Editing a minibinder against a DUF4314 protein

The target was a DUF4314 domain-containing protein from Bacillota: MKQIHPGMLKQLRDYYKPGTRVMLVRMDDPYSKLQPGDSGTVSFIDDTGTVFVNWDSGSSLGVVFGIDEIRKIEE

The starting minibinder had 84 residues: MLKEIIRELLSQYKNFEEEKDGTFVIRKGKNELRFFVDKEGYVQARIYRPGYDRPRRQAIAKKSVEEIKEEVKQIVEAFLEEPQ

Here is the predicted structure of the unmutated complex.
């Protein structure tokens, strides 16, 4: 498991709080059924910096900062 | 207690192993499915495949034990159905 700088982890947790609505921009996983534009709700961020999302489609797939890309959805 | 419940569930699958750090492993060919309970109490899953640099990462939201067990079963069964 790759390590994340503690300051970056804090920034991610401050930015993607549980309950934050997000949209998928890019996912680099050939087995994922998620597509760009899919929306979800942030569940939590673990100590590796992976952002776990409860996707509206039912997936629990995590987003790896720096590899995959999500963005916040404003209401 | 959650870890013990997951161990009992996973021990019913072929090729189940438990590593010394408490990680549960199910293998299918060269692919590995790993489960662990993290320090915050989330059940996390990792799927490793040869030729891919990153594992597929999933985590189960906090919910009832029965709902967690069902989601663990669904993850295992999807893993076992993947092509090798």
């Amino acid at each position: 498991m790759k390590q994340i700088h503690p300051g970056m982890l804090k920034q991610l947790r401050d930015y993607y709080k549980p309950g934050t609505r997000v949209m998928l921009v890019r996912m680099d996983d050939p087995y994922s059924k998620l597509q760009p534009g899919d929306s979800g709700t942030v569940s939590f961020i673990d100590d590796t910096g992976t952002v776990f999302v409860n996707w509206d489609s039912g997936s629990s797939l995590g987003v790896v900062f720096g590899i995959d890309e999500i963005r916040k959805i404003e209401e | 207690m959650l870890k013990e419940i997951i161990r009992e569930l996973l021990s019913q699958y072929k090729n189940f192993e438990e590593e010394k750090d408490g990680t549960f492993v199910i293998r299918k060919g060269k692919n590995e499915l790993r489960f662990f309970v993290d320090k915050e109490g989330y059940v996390q899953a990792r799927i490793y495949r040869p030729g891919y640099d990153r594992p597929r990462r999933q985590a189960i939201a906090k919910k009832s034990v029965e709902e967690i067990k069902e989601e663990v079963k669904q993850i295992v069964e999807a893993f076992l159905e993947e092509p090798q």

The target's site centred on strands bearing Phe44, Asp46 and Phe52. Its loops added acids (Asp28, Asp29, Asp68), nonpolar surface (Tyr31, Val64, Ile67) and accessible backbone from Gly58 to Gly62. All structures and outcomes here came from computation, with nothing measured experimentally.

The first mutant combined Gln44→Arg and Gln58→His, and predicted binding improved greatly. At position 44, a hydrogen bond to the target's Asp46 became a salt bridge. His58 kept the glutamine's bond to target Ser60 and added one to the backbone of Leu61. The binder also shifted, trading salt bridges elsewhere, so neither edit could claim the credit alone. Both were carried forward.

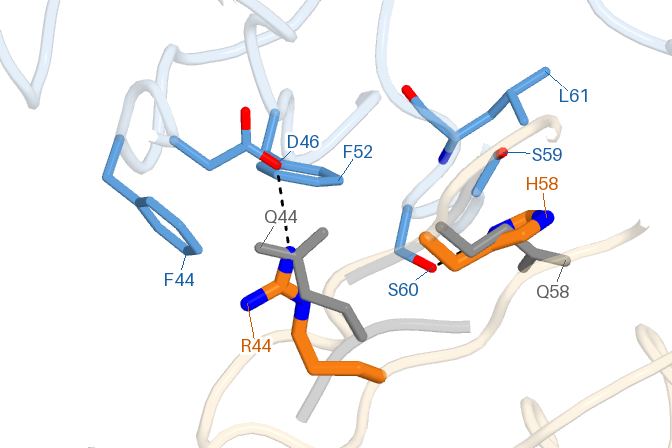
Gln44→Arg and Gln58→His near target Asp46, Phe52 and Ser60, with old side chains gray, new ones orange and target residues blue. These views use one predicted model apiece and draw its polar contacts as dashes; the text goes by what most predictions agree on, which may be fewer bonds.

Arg44→Lys, Tyr52→Lys, Asp53→Ser and Arg56→Met together fell far below the best design so far in silico, yielding no reliable complex. Arg56 had paired with the target's Asp29 and Asp68, which neutral methionine cannot do, though that was only one possible cause.

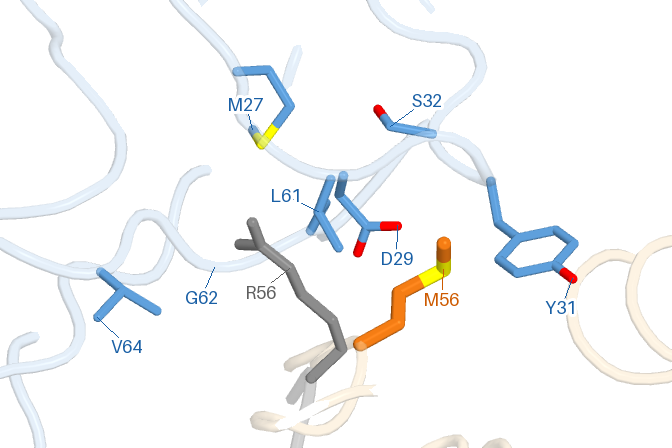
Arg56→Met beside target Met27, Asp29 and Leu61.

With Arg49→Trp, His58→Leu, Ala59→Gln and Ile60→Tyr, predicted affinity decreased sharply, and the binder's placement became uncertain. The edits removed side chains that had bonded to the target's Asp29 and Ser60, and glutamine may have crowded the aromatic surface under Ala59.

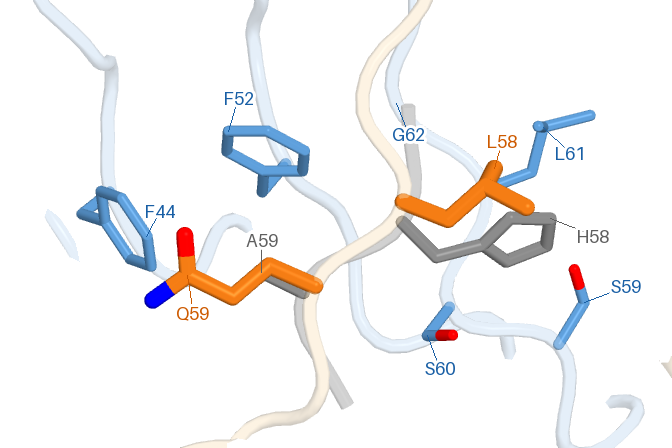
Ala59→Gln and His58→Leu, overlaid on the earlier pose, near target Phe44, Phe52 and Ser60.

Pairing Arg56→Met with Ala59→Pro made the modelled interaction much weaker, with no dependable docking. Ala59 had shared a backbone hydrogen bond with target Ser60. Proline lacks an amide hydrogen and suits strands poorly, which may have compounded the loss of arginine's charge.

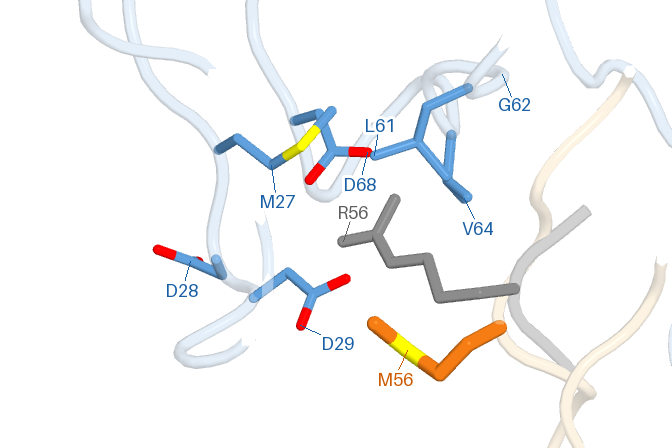
Arg56→Met, overlaid on the earlier pose, near target Asp28, Asp29 and Asp68.

The mutant carrying Ile60→Arg and Glu82→Arg was expected to be a far weaker binder. Ile60 had only grazed the target's Ser60, and Glu82 had rested against its Tyr31. These modest contacts did not explain why no convincing complex emerged.

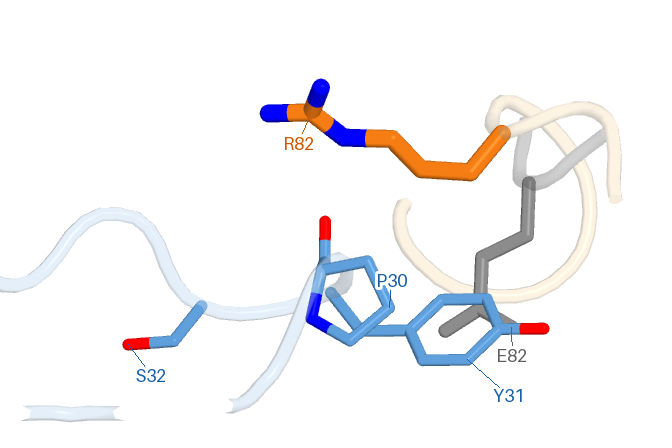
Glu82→Arg beside target Pro30, Tyr31 and Ser32.

Glu71→Tyr alone greatly reduced predicted binding. From the binder's second helix, the glutamate had hydrogen-bonded to the side chain and backbone of target Ser60. A bulky ring perhaps fitted poorly there, but no trustworthy structure was available to check.

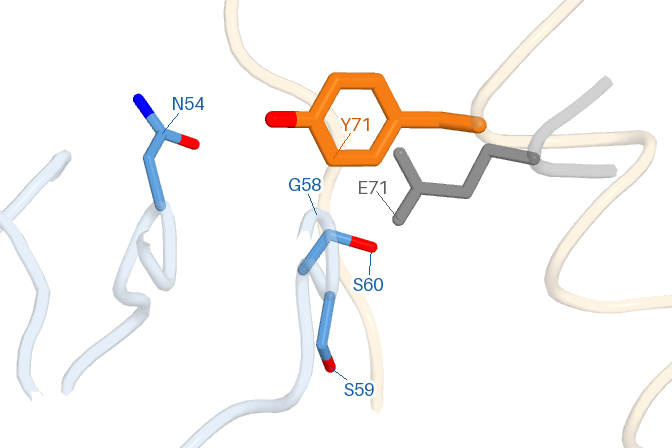
Glu71→Tyr near target Gly58, Ser59 and Ser60.

Asp53→Trp underperformed in silico. A loop position with no steady partner now touched the target's Ile67, but binder Arg56 lost its salt bridge to target Asp68, which paired with binder Arg54 instead. The added nonpolar contact apparently did not repay that rearrangement.

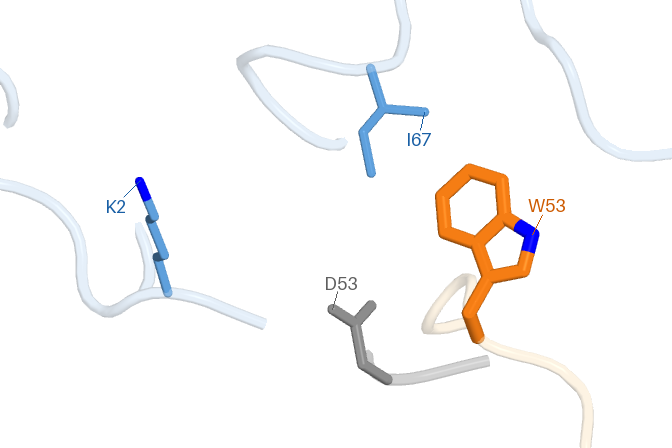
Asp53→Trp near target Lys2 and Ile67.

Under Arg54→Glu, Arg56→Met, Glu71→Asp and Lys73→Glu, the modelled interaction became far weaker, and no clear binding mode remained. Arg54 had lain against target Val64, and Arg56 among the target's acids. Making the binder much more negative plausibly repelled this acidic site.

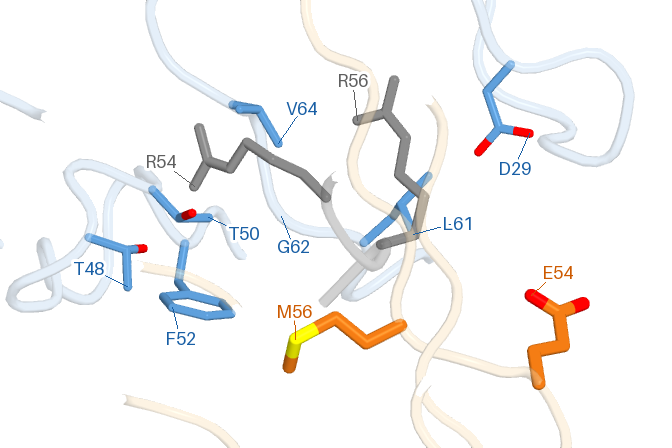
Arg56→Met and Arg54→Glu near target Asp29, Leu61 and Val64.

Arg49→Pro, Arg57→Met, Ala59→Leu and Glu82→Gln lowered predicted affinity steeply, leaving the complex unresolved. Proline could not replace Arg49's salt bridge to the target's Asp29, and leucine may have been too large for alanine's place against the target's Phe44 and Phe52.

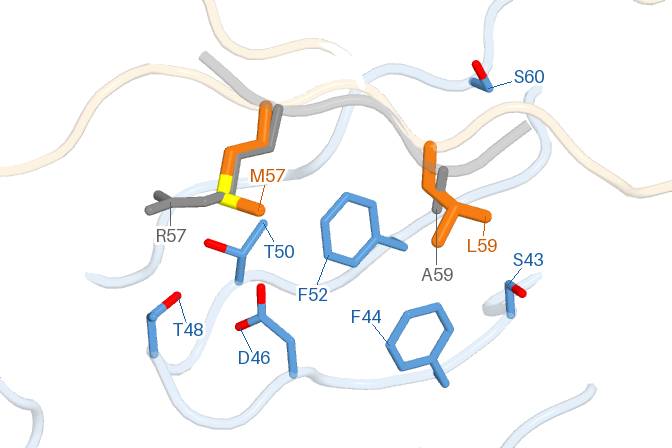
Arg57→Met and Ala59→Leu near target Phe44, Thr50 and Phe52.

Arg57→Tyr reduced predicted binding. Tyrosine kept the backbone bond to the target's Gly62 and spread from its Phe52 onto Thr50 and Val64. Yet target Asp68 again switched from binder Arg56 to Arg54, which may have outweighed the broader packing.

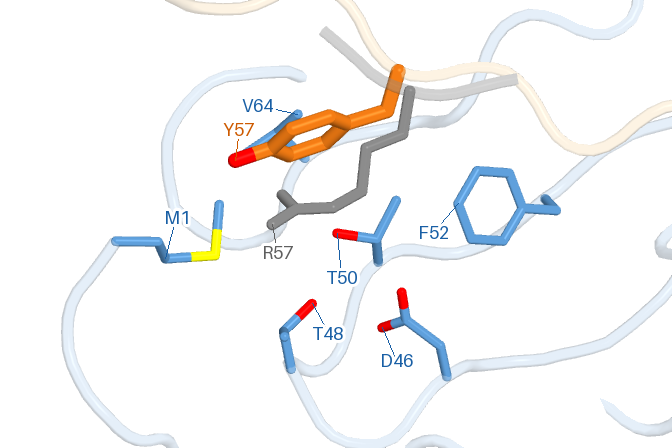
Arg57→Tyr beside target Thr50, Phe52 and Val64.

Arg56→Pro underperformed by a wide margin in silico. Arginine had lain along the target's Met27 and Leu61 while engaging its acids, whereas proline merely brushed its Thr50 and Phe52. The binder moved, and Ala59 lost its backbone bond to target Ser60, suggesting that strand geometry suffered along with charge pairing.

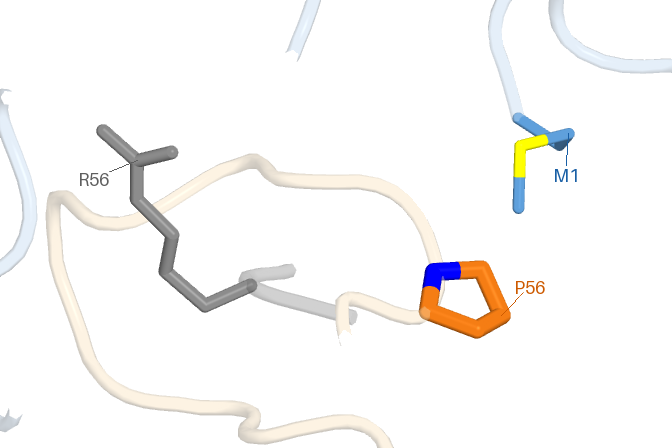
Arg56→Pro, with the old binder overlaid on the new pose, near target Met1.

With His58→Asn, the modelled interaction got weaker. Asparagine still bonded to the target's Ser60 but, like the original glutamine, missed the backbone of its Leu61. Salt bridges from binder Arg49 and Arg56 also disappeared, so histidine may have helped hold the wider interface in place.

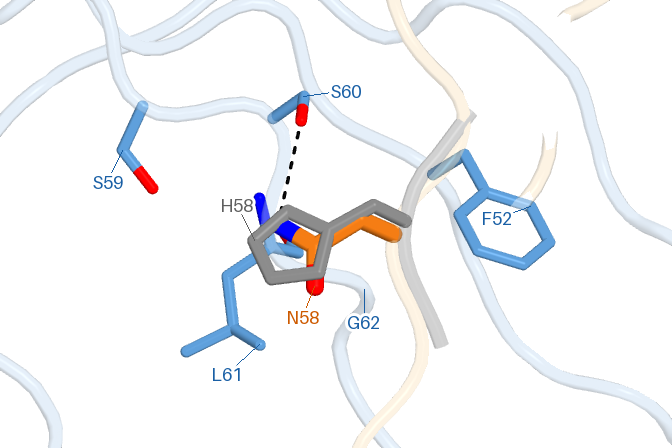
His58→Asn beside target Ser60 and Leu61.

Glu32→Val, Tyr42→Asn, Arg56→Met and His58→Asn together caused a large drop in predicted affinity. Met56 retained only the contact with target Leu61, abandoning the acids, and Asn58 again missed that residue's backbone. Asn42 scarcely reached target Phe44, where tyrosine had rested, while position 32 stayed off the interface.

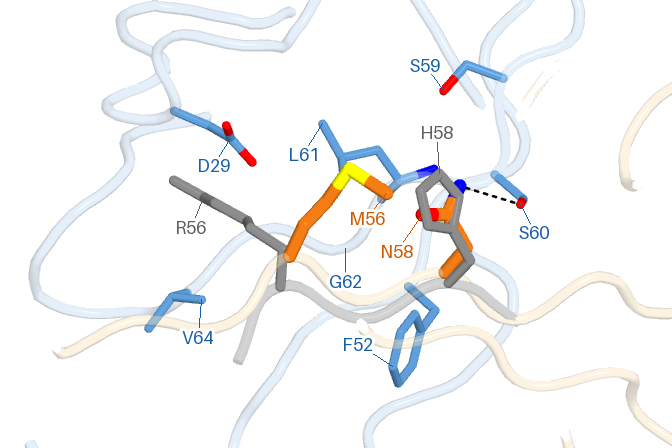
Arg56→Met and His58→Asn near target Asp29, Ser60 and Leu61.

Arg54→Phe outperformed the best design so far in silico. Arginine had leaned on the target's Val64, and the ring extended this contact to its Met1 and Ile67. A hydrophobic side chain seemed to suit that patch better, even though Ala59's backbone bond to target Ser60 was lost. The edit was kept.

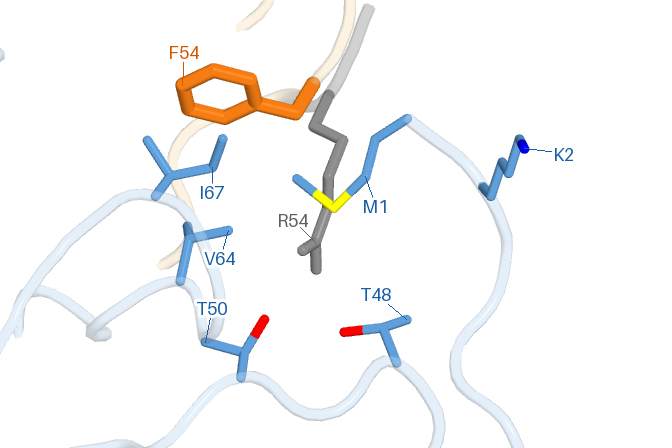
Arg54→Phe beside target Met1, Val64 and Ile67.

Adding Lys3→Arg, Tyr42→Asn, Asp53→Ser and Glu71→Lys increased predicted affinity, and all four were carried forward. Position 71 exchanged a hydrogen bond with target Ser60 for one with the backbone of Gly58. Asn42 still met target Phe44, while Arg3 and Ser53 had no steady partners. Elsewhere, binder Arg57 bonded to target Thr50, and Ala61 settled against target Phe44. Greater positive charge may have helped, but no edit was isolated.

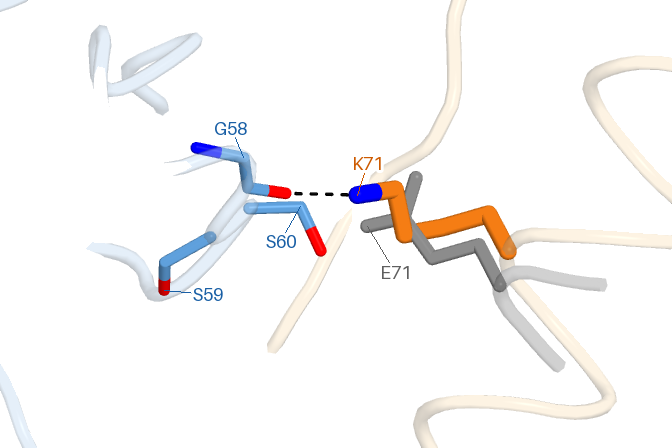
Glu71→Lys near target Gly58, Ser59 and Ser60.

The mutant with Arg56→Gln, Ala59→Ile, Ala61→Phe and Lys63→Met was expected to be a much weaker binder and could not be placed reliably. Glutamine could not reproduce Arg56's salt bridges, and enlarging both alanines may have crowded the target's Phe44.

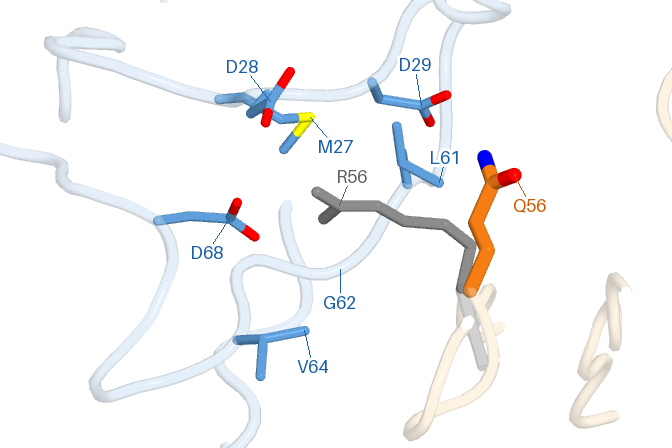
Arg56→Gln, overlaid on the earlier pose, near target Met27, Asp29 and Asp68.

After Arg49→Lys, Phe54→Trp, Arg56→Phe and Arg57→Ala, predicted binding was greatly reduced, with no credible arrangement of the pair. Likely contributors were the removal of Arg56's charge and of the Arg57 side chain that had bonded to the target's Thr48 and Thr50.

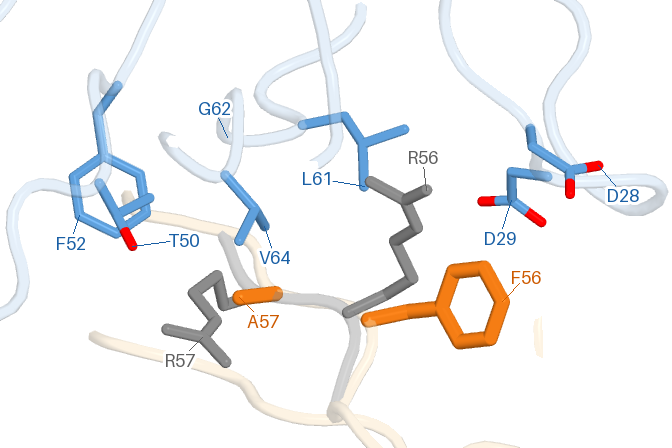
Arg57→Ala and Arg56→Phe, overlaid on the earlier pose, near target Asp29, Thr50 and Phe52.

The best design overall carried Lys3→Arg, Tyr42→Asn, Gln44→Arg, Asp53→Ser, Arg54→Phe, Gln58→His and Glu71→Lys. It far outperformed the start in silico, with a confidently predicted interface.

Its sequence was: MLREIIRELLSQYKNFEEEKDGTFVIRKGKNELRFFVDKEGNVRARIYRPGYSFPRRHAIAKKSVEEIKEKVKQIVEAFLEEPQ

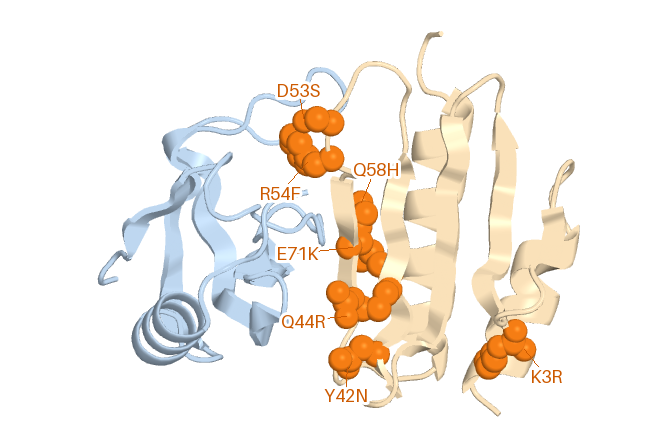
The whole final complex, with the target pale blue, the binder pale orange and side chains that differ from the start as orange spheres.

Against this target, the predictions favored an interface built around binder strand positions 56 to 59. Arg56 paired with the target's Asp29 and Asp68, Arg57 covered its Thr50 and Phe52 while bonding to its Gly62 backbone, and His58 engaged its Ser60 and Leu61. Small alanines at 59 and nearby 61 fitted against its Phe44. Around that core, the favored design placed Arg44 and Arg49 opposite the target's Asp46 and Asp29, a hydrophobic ring at 54 against its Val64 and Ile67, and a flexible hydrogen-bonding side chain at 71.

The predictions disfavored every mutant that replaced Arg56 or Ala59, although nearly all carried other edits too. They also argued against proline in that strand, asparagine at 58, tyrosine at 71, a much more negative binder, and aromatic additions at 53 or 57 that gained packing while Arg56 lost its hold on the target's Asp68.